Student: What is the target?

Tutor: Shikimate kinase from Lachnospiraceae, an enzyme that phosphorylates shikimate on the way to aromatic amino acids.

Student: The target sequence is MKNIILIGFMGTGKTTVSNTLSKLLDLNQIDTDNLIKVKEKLNITQIFQKKGEQYFRDCETKILKELDKSKNFILSCGGGMALKEENRRLMKELGVVVWLSAAPQTILSRVETNMERPILNGNMNLSYIENLIKKREKYYENAADIMITTDGKTVDQICDEIIIKLQNSKI

The starting minibinder, 79 residues long, is SKKKMMKELLEEMEELIEEMKEEDDEDQVLALALQVKSIIEFFKKVSKMAKGENTDDLVKEFKKLEKKFKKLLEMYDLD

Co-folded model of the target and the binder:
């Protein structure tokens, strides 16, 4: 079985989906941000502050270069990793790239559920999220072998769709 | 008073920015960013309504916090 590489914007459930797939497929789960934090012994903000943004982006690319594609894994990529062309090329060499997609309203709704404070001016926040997604869509599309919409689906439904599409593409 | 409201908004803004700096969950980072953006919008409205009150120190503090927030947005590609 090829490796599974999950990409997508914040609020699409990449981490939860990757953990569930890991259990279903009996594969090791790797989260790029977590791996960087463990290797650097710093959180992401501390890395930016102490070593700079370019250093962190180089760490992301280095993970992709150093992963052994012969060892079956599921990789959950930080939301900005697909923006860099070298990273997209490396992801395609590692395995099947799965883009988890969600509508801006779905992302806003999921994020609002976790907030302690009401959001003022909800239309402005929706437009803001729309613009962020628009800036990134072409890069996710360029990287992806498979796209799965997550709107209105449970984690189990999303995982089942991924598994089915992986099986069908092997035919 | 408008000045008291501005001070309370700055305290909340700073608290959320510090939470954002320590947050590892990208979904929660987006949630915090949206909350800070809401406070910024409201602070600007209240600041305009506070004409005739001495608020220069509060506006200066606001600009300092806004600069910190913009750097965090750049770190997460949310700018």
């Amino acid at each position: 079985m090829k490796n599974i590489i999950l990409i997508g914007f914040m609020g699409t459930g990449k981490t939860t989906v990757s953990n569930t797939l890991s259990k279903l497929l009996d594969l090791n789960q790797i989260d790029t941000d977590n791996l960087i934090k463990v290797k650097e012994k710093l959180n992401i903000t501390q890395i930016f502050q102490k070593k700079g943004e370019q250093y962190f982006r180089d760490c992301e690319t280095k993970i992709l270069k150093e992963l052994d594609k012969s060892k079956n894994f599921i990789l959950s990529c930080g939301g900005g990793m697909a923006l860099k062309e070298e990273n997209r090329r490396l992801m395609k060499e590692l395995g099947v790239v799965v883009w988890l997609s969600a509508a801006p309203q779905t992302i806003l709704s999921r994020v609002e559920t976790n907030m302690e404070r009401p959001i003022l001016n909800g239309n402005m926040n929706l437009s803001y999220i729309e613009n962020l997604i628009k800036k990134r869509e072409k890069y996710y599309e360029n990287a992806a072998d498979i796209m799965i919409t997550t709107d209105g689906k449970t984690v189990d439904q999303i995982c089942d769709e991924i598994i089915i599409k992986l099986q069908n593409s092997k035919i | 008073s408008k000045k008291k409201m501005m001070k309370e908004l700055l305290e909340e803004m700073e608290e959320l920015i510090e939470e954002m700096k320590e947050e590892d969950d990208e979904d929660q980072v987006l949630a915090l960013a949206l909350q800070v953006k809401s406070i910024i919008e409201f602070f600007k409205k209240v600041s305009k309504m506070a004409k005739g009150e001495n608020t220069d120190d509060l506006v200066k503090e606001f600009k300092k916090l806004e600069k910190k927030f913009k750097k965090l947005l750049e770190m997460y590609d949310l700018d």

Where does it sit?

Tutor: Across target loops around M10 and M115 and helices bearing T45, R57 and Y128. All structures and binding effects here are computed, with nothing measured. Edited residues belong to the binder, and their partners to the target. Each variant is compared with the incumbent, the best design so far.

Student: What do E12L, A31I, K37A and M75Q do together?

Tutor: Originally, E12 forms a salt bridge with R117, A31 touches V111 and M115, binder K37 touches Y128, and M75 meets T45, F48 and R57. This variant is predicted to bind more weakly. The salt bridge goes, A37 trades Y128 for M124, and Q75 keeps only F48. Those losses may outweigh I31 reaching N114, but no edit is isolated.

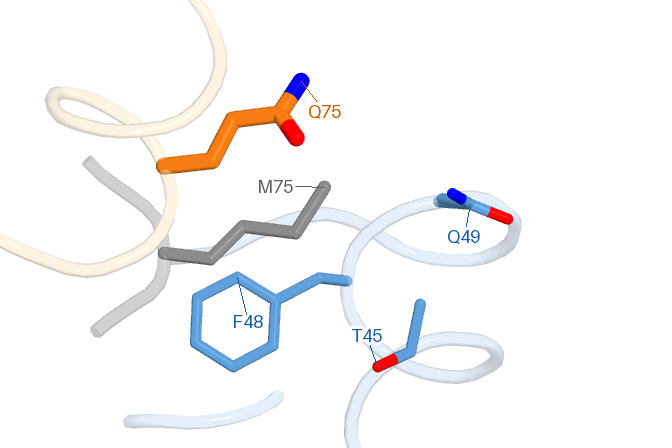
M75Q beside target T45, F48 and Q49, with the old side chain gray, the new one orange and target residues blue. In every panel, a dashed line is a polar contact in that particular model; the text goes by what most predictions agree on, which may be fewer bonds.

Student: And K21A?

Tutor: K21, in helix 1, rests against T45 and hydrogen-bonds to it through the binder backbone. Predicted binding is about the same. Alanine keeps that bond, so the long side chain seems dispensable.

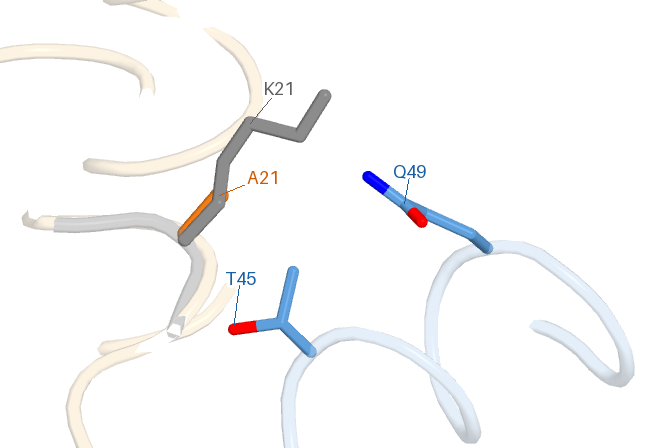
K21A with target T45 and Q49.

Student: What about L16E with D27F?

Tutor: L16 leans on R117, and D27 hydrogen-bonds to the G11 backbone. Little change in binding is predicted. E16 pairs with R117 and F27 covers G11, R110, V111 and N114, but binder E26 loses its salt bridge to target K14. Gains and losses may cancel.

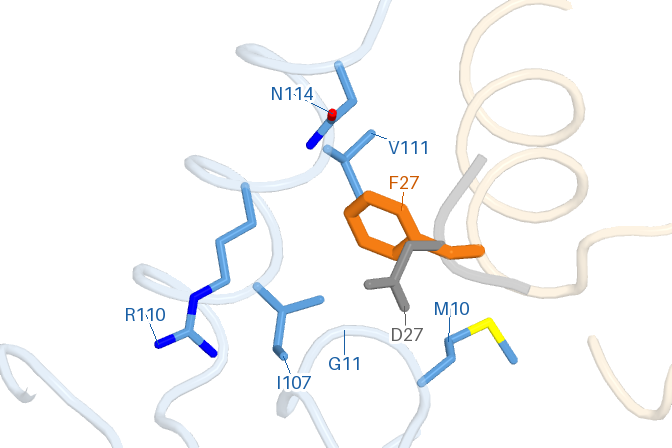
D27F with target G11, R110, V111 and N114.

Student: L16A with E22N?

Tutor: L16 touches R117, while E22 only grazes N43. Expected affinity holds steady. A16 leaves the target and N22 remains peripheral, suggesting neither position contributes much.

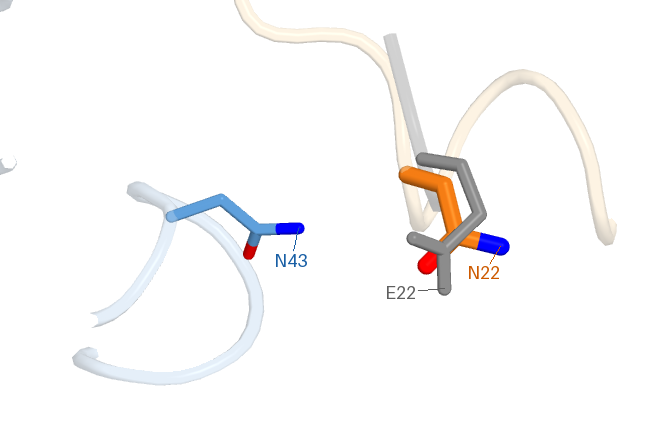
E22N near target N43.

Student: How does L34E fare?

Tutor: L34, in helix 2, nestles among M115, N125 and Y128. The variant is predicted to bind far more weakly, and no reliable bound arrangement emerges. Glutamate probably pays heavily for shedding water in a largely nonpolar pocket with no positive partner.

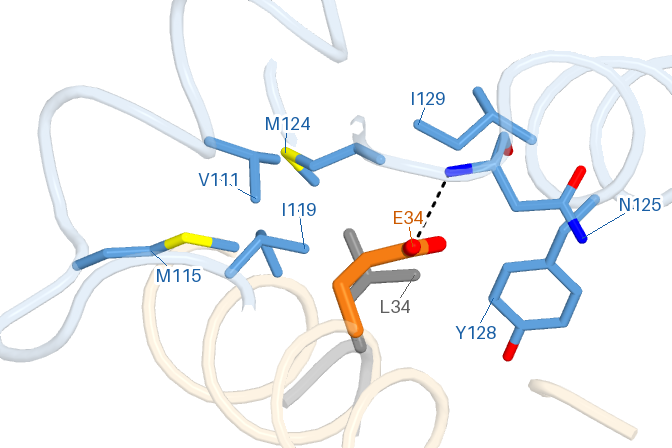
L34E among target M115, I119, N125, Y128 and I129.

Student: And D79S?

Tutor: The terminal D79 hydrogen-bonds to K135 through its own backbone. Computed binding hardly shifts. Serine preserves the bond, so the acid appears unnecessary.

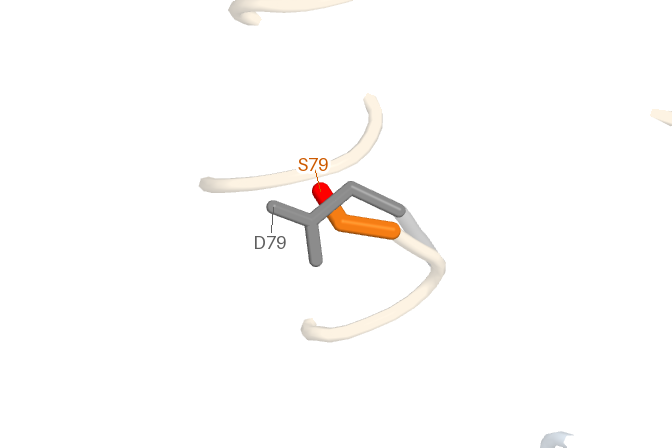
D79S, with no target residue near enough to draw.

Student: Next door, L78F?

Tutor: L78 lies against M10, and its backbone bonds to Y128. The prediction is weaker binding. F78 keeps both and adds L132, yet the bridge from binder E26 to target K14 disappears. The ring may nudge the binder out of position, although losing that bridge was tolerated earlier.

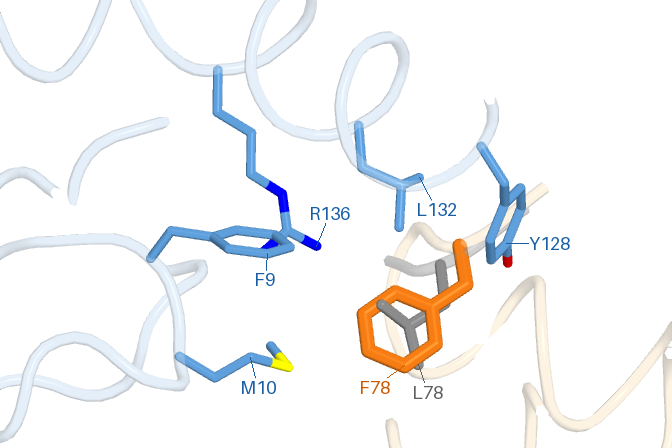
L78F with target M10, Y128 and L132.

Student: M75A with D77H?

Tutor: M75 touches T45 and F48. D77 forms a salt bridge with R57 but sits near the like-charged E53. The pair is predicted to bind about as tightly as the incumbent. A75 retains F48, while H77 hydrogen-bonds to R57 and touches L83. Relief from repulsion may offset the lost bridge.

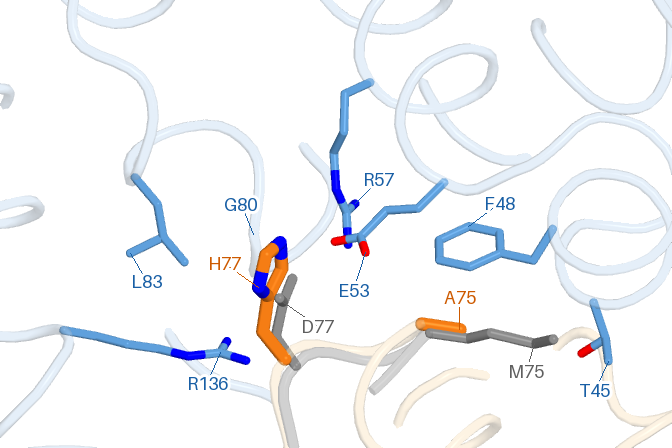
D77H and M75A with target F48, E53, R57 and L83.

Student: What does K37R do?

Tutor: The binder's K37 lies against Y128. With arginine it is predicted to bind more tightly, and this becomes the incumbent. R37 keeps Y128, reaches M124 and hydrogen-bonds to N125, which also gains bonds from binder S38 and the L34 backbone. Arginine's broad, donor-rich tip probably helps organize this network.

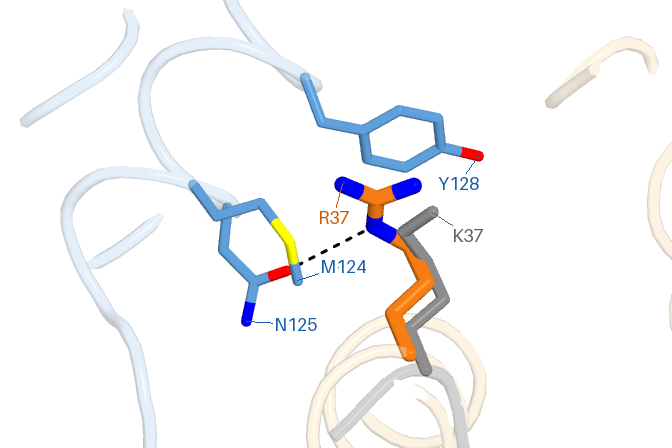
K37R with target M124, N125 and Y128.

Student: Now D27P, A31R, R37M and L73I?

Tutor: D27 bonds to the G11 backbone, A31 touches V111 and M115, R37 engages M124, N125 and Y128, and L73 skims Y128. Far weaker binding is predicted. P27 and M37 lose the hydrogen bonds, I73 drifts clear, and binder L34 loses M115 and its bond to N125. Proline could also distort helix 2, and R31 could crowd it, but their shares are unknown.

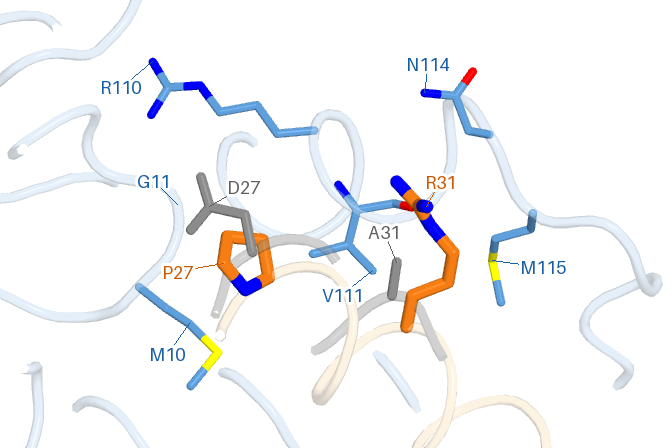
A31R and D27P with target G11, V111 and M115.

Student: E74K with Y76W?

Tutor: In helix 3, E74 only brushes E53 and R57, while Y76 now touches M10. This pair is predicted to bind more tightly and joins K37R in the incumbent. W76 spans M10 and I44, and binder D24 gains a bond to the I44 backbone. The larger ring plausibly fills nonpolar space, though K74, still marginal, may help electrostatically.

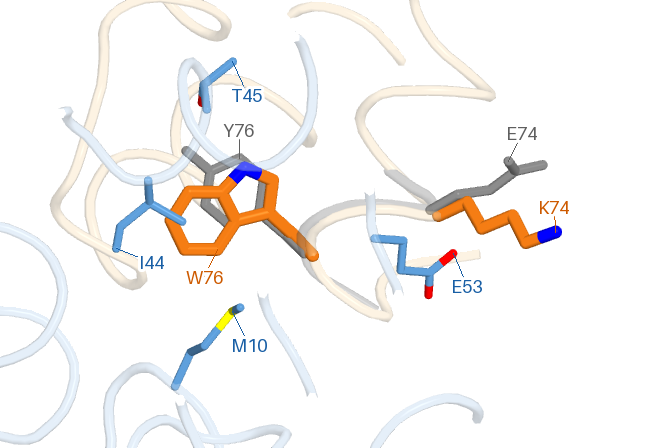
Y76W and E74K with target M10, I44, T45 and E53.

Student: What about E23F, D24T, Q28N and L30V?

Tutor: E23 and Q28 just graze T45 and N114. D24 pairs with the target's K37 and bonds to the I44 backbone, and L30 covers M10 and V111. The variant is predicted to bind much more weakly. T24 loses both polar links, V30 loses V111, and F23 and N28 find no steady partner. Lost anchoring and looser packing may both contribute.

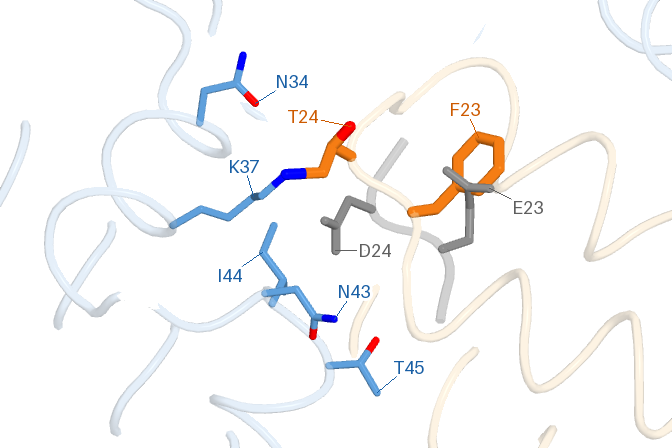
D24T and E23F with target K37, N43, I44 and T45.

Student: And E26R, L30V, E41Y and L72F?

Tutor: E26 pairs with K14 and bonds to the G79 backbone, near the acidic D33. L30 touches M10 and V111, E41 touches M124, and L72 skims T45. Predicted affinity falls sharply. R26 swaps those polar links for salt bridges to D33 and E60, V30 and Y41 keep their partners, and F72 meets T45. The contacts don't readily explain the drop. L30V recurs here, making it a suspect, but it is never tested alone.

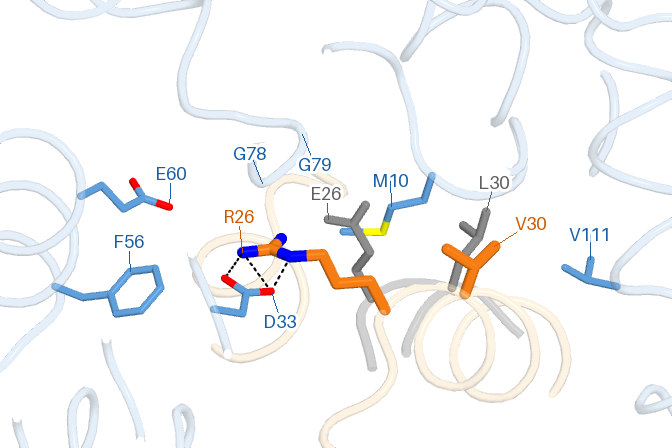
E26R and L30V with target M10, D33, E60 and V111.

Student: K21A, E41A, M75A and D77E together?

Tutor: K21 bonds to T45 by its backbone, E41 touches M124, M75 touches T45 and F48, and D77 pairs with R57 near E53. The combination is predicted to bind more tightly, so all four carry forward. The alanines keep most contacts, E77 holds R57 without crowding E53, and binder W76 shifts from M10 to F48. Glutamate's reach and the trimmed side chains may allow a closer fit, but none earns sole credit.

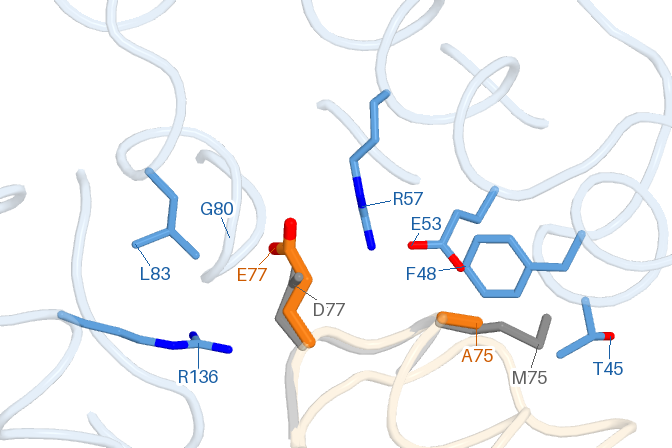
D77E and M75A with target F48, E53, R57 and R136.

Student: What happens with D24N?

Tutor: D24 pairs with the target's K37 and bonds to the backbones of I44 and T45. Modelled binding is essentially unchanged. N24 gives up the salt bridge but bonds to the D33 and I44 backbones, which seems to compensate.

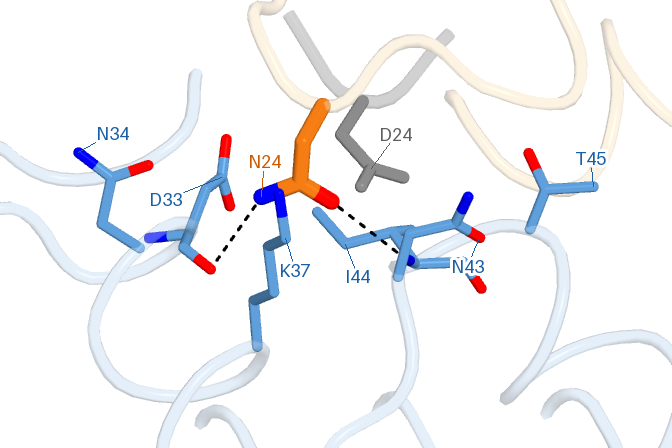
D24N with target D33, K37, I44 and T45.

Student: And D24N with K68E?

Tutor: D24 starts with those same partners, and K68 has no lasting target contact. Again the predicted affinity matches the incumbent's. N24 rebonds as before and E68 stays clear, consistent with a position outside the interface.

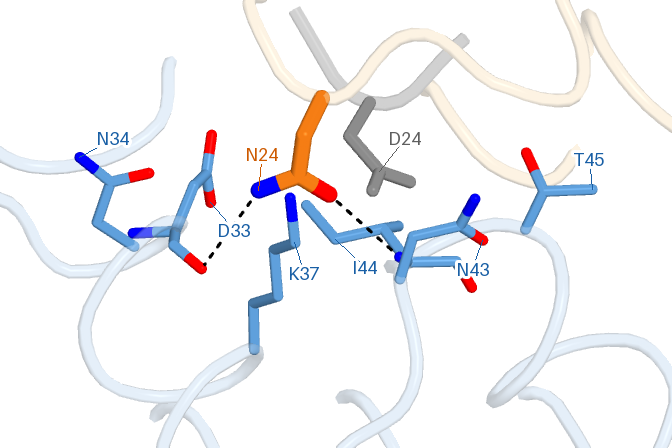
D24N with target D33, K37, N43 and I44.

Student: Which design is best overall?

Tutor: The one carrying K21A, K37R, E41A, E74K, M75A, Y76W and D77E. It has a confidently modelled interface and is predicted to bind far more tightly than the start.

Its sequence is SKKKMMKELLEEMEELIEEMAEEDDEDQVLALALQVRSIIAFFKKVSKMAKGENTDDLVKEFKKLEKKFKKLLKAWELD

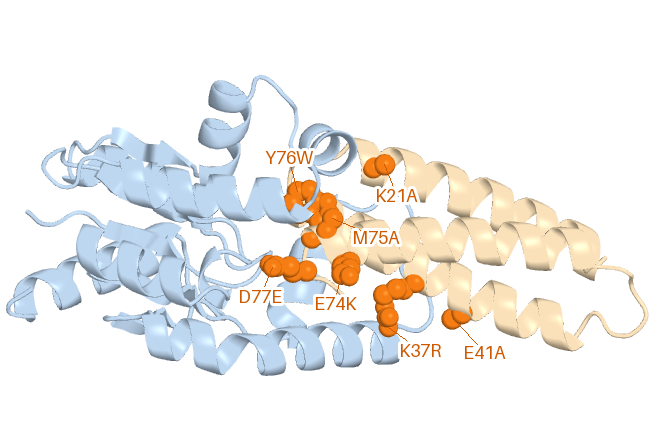
The final complex, target pale blue and binder pale orange, with side chains that differ from the start as orange spheres.

Student: So what does this target want?

Tutor: The predictions favor a nonpolar core on helix 2, with binder L34 against target M115 and Y128, and binder R37 hydrogen-bonding to target N125. These have the clearest single-edit support, along with leucine over phenylalanine at binder position 78.

Grouped edits suggest keeping binder L30 and E26, with a large aromatic at 76 against target I44 and F48, and glutamate at 77 facing target R57. Binder position 24 accepts aspartate or asparagine, both bonding to the target backbone, and alanine suffices at 21, 41 and 75.

The predictions argue most clearly against an acid at binder position 34. They also discourage, less certainly, proline at 27, valine at 30 and charge reversal at 26.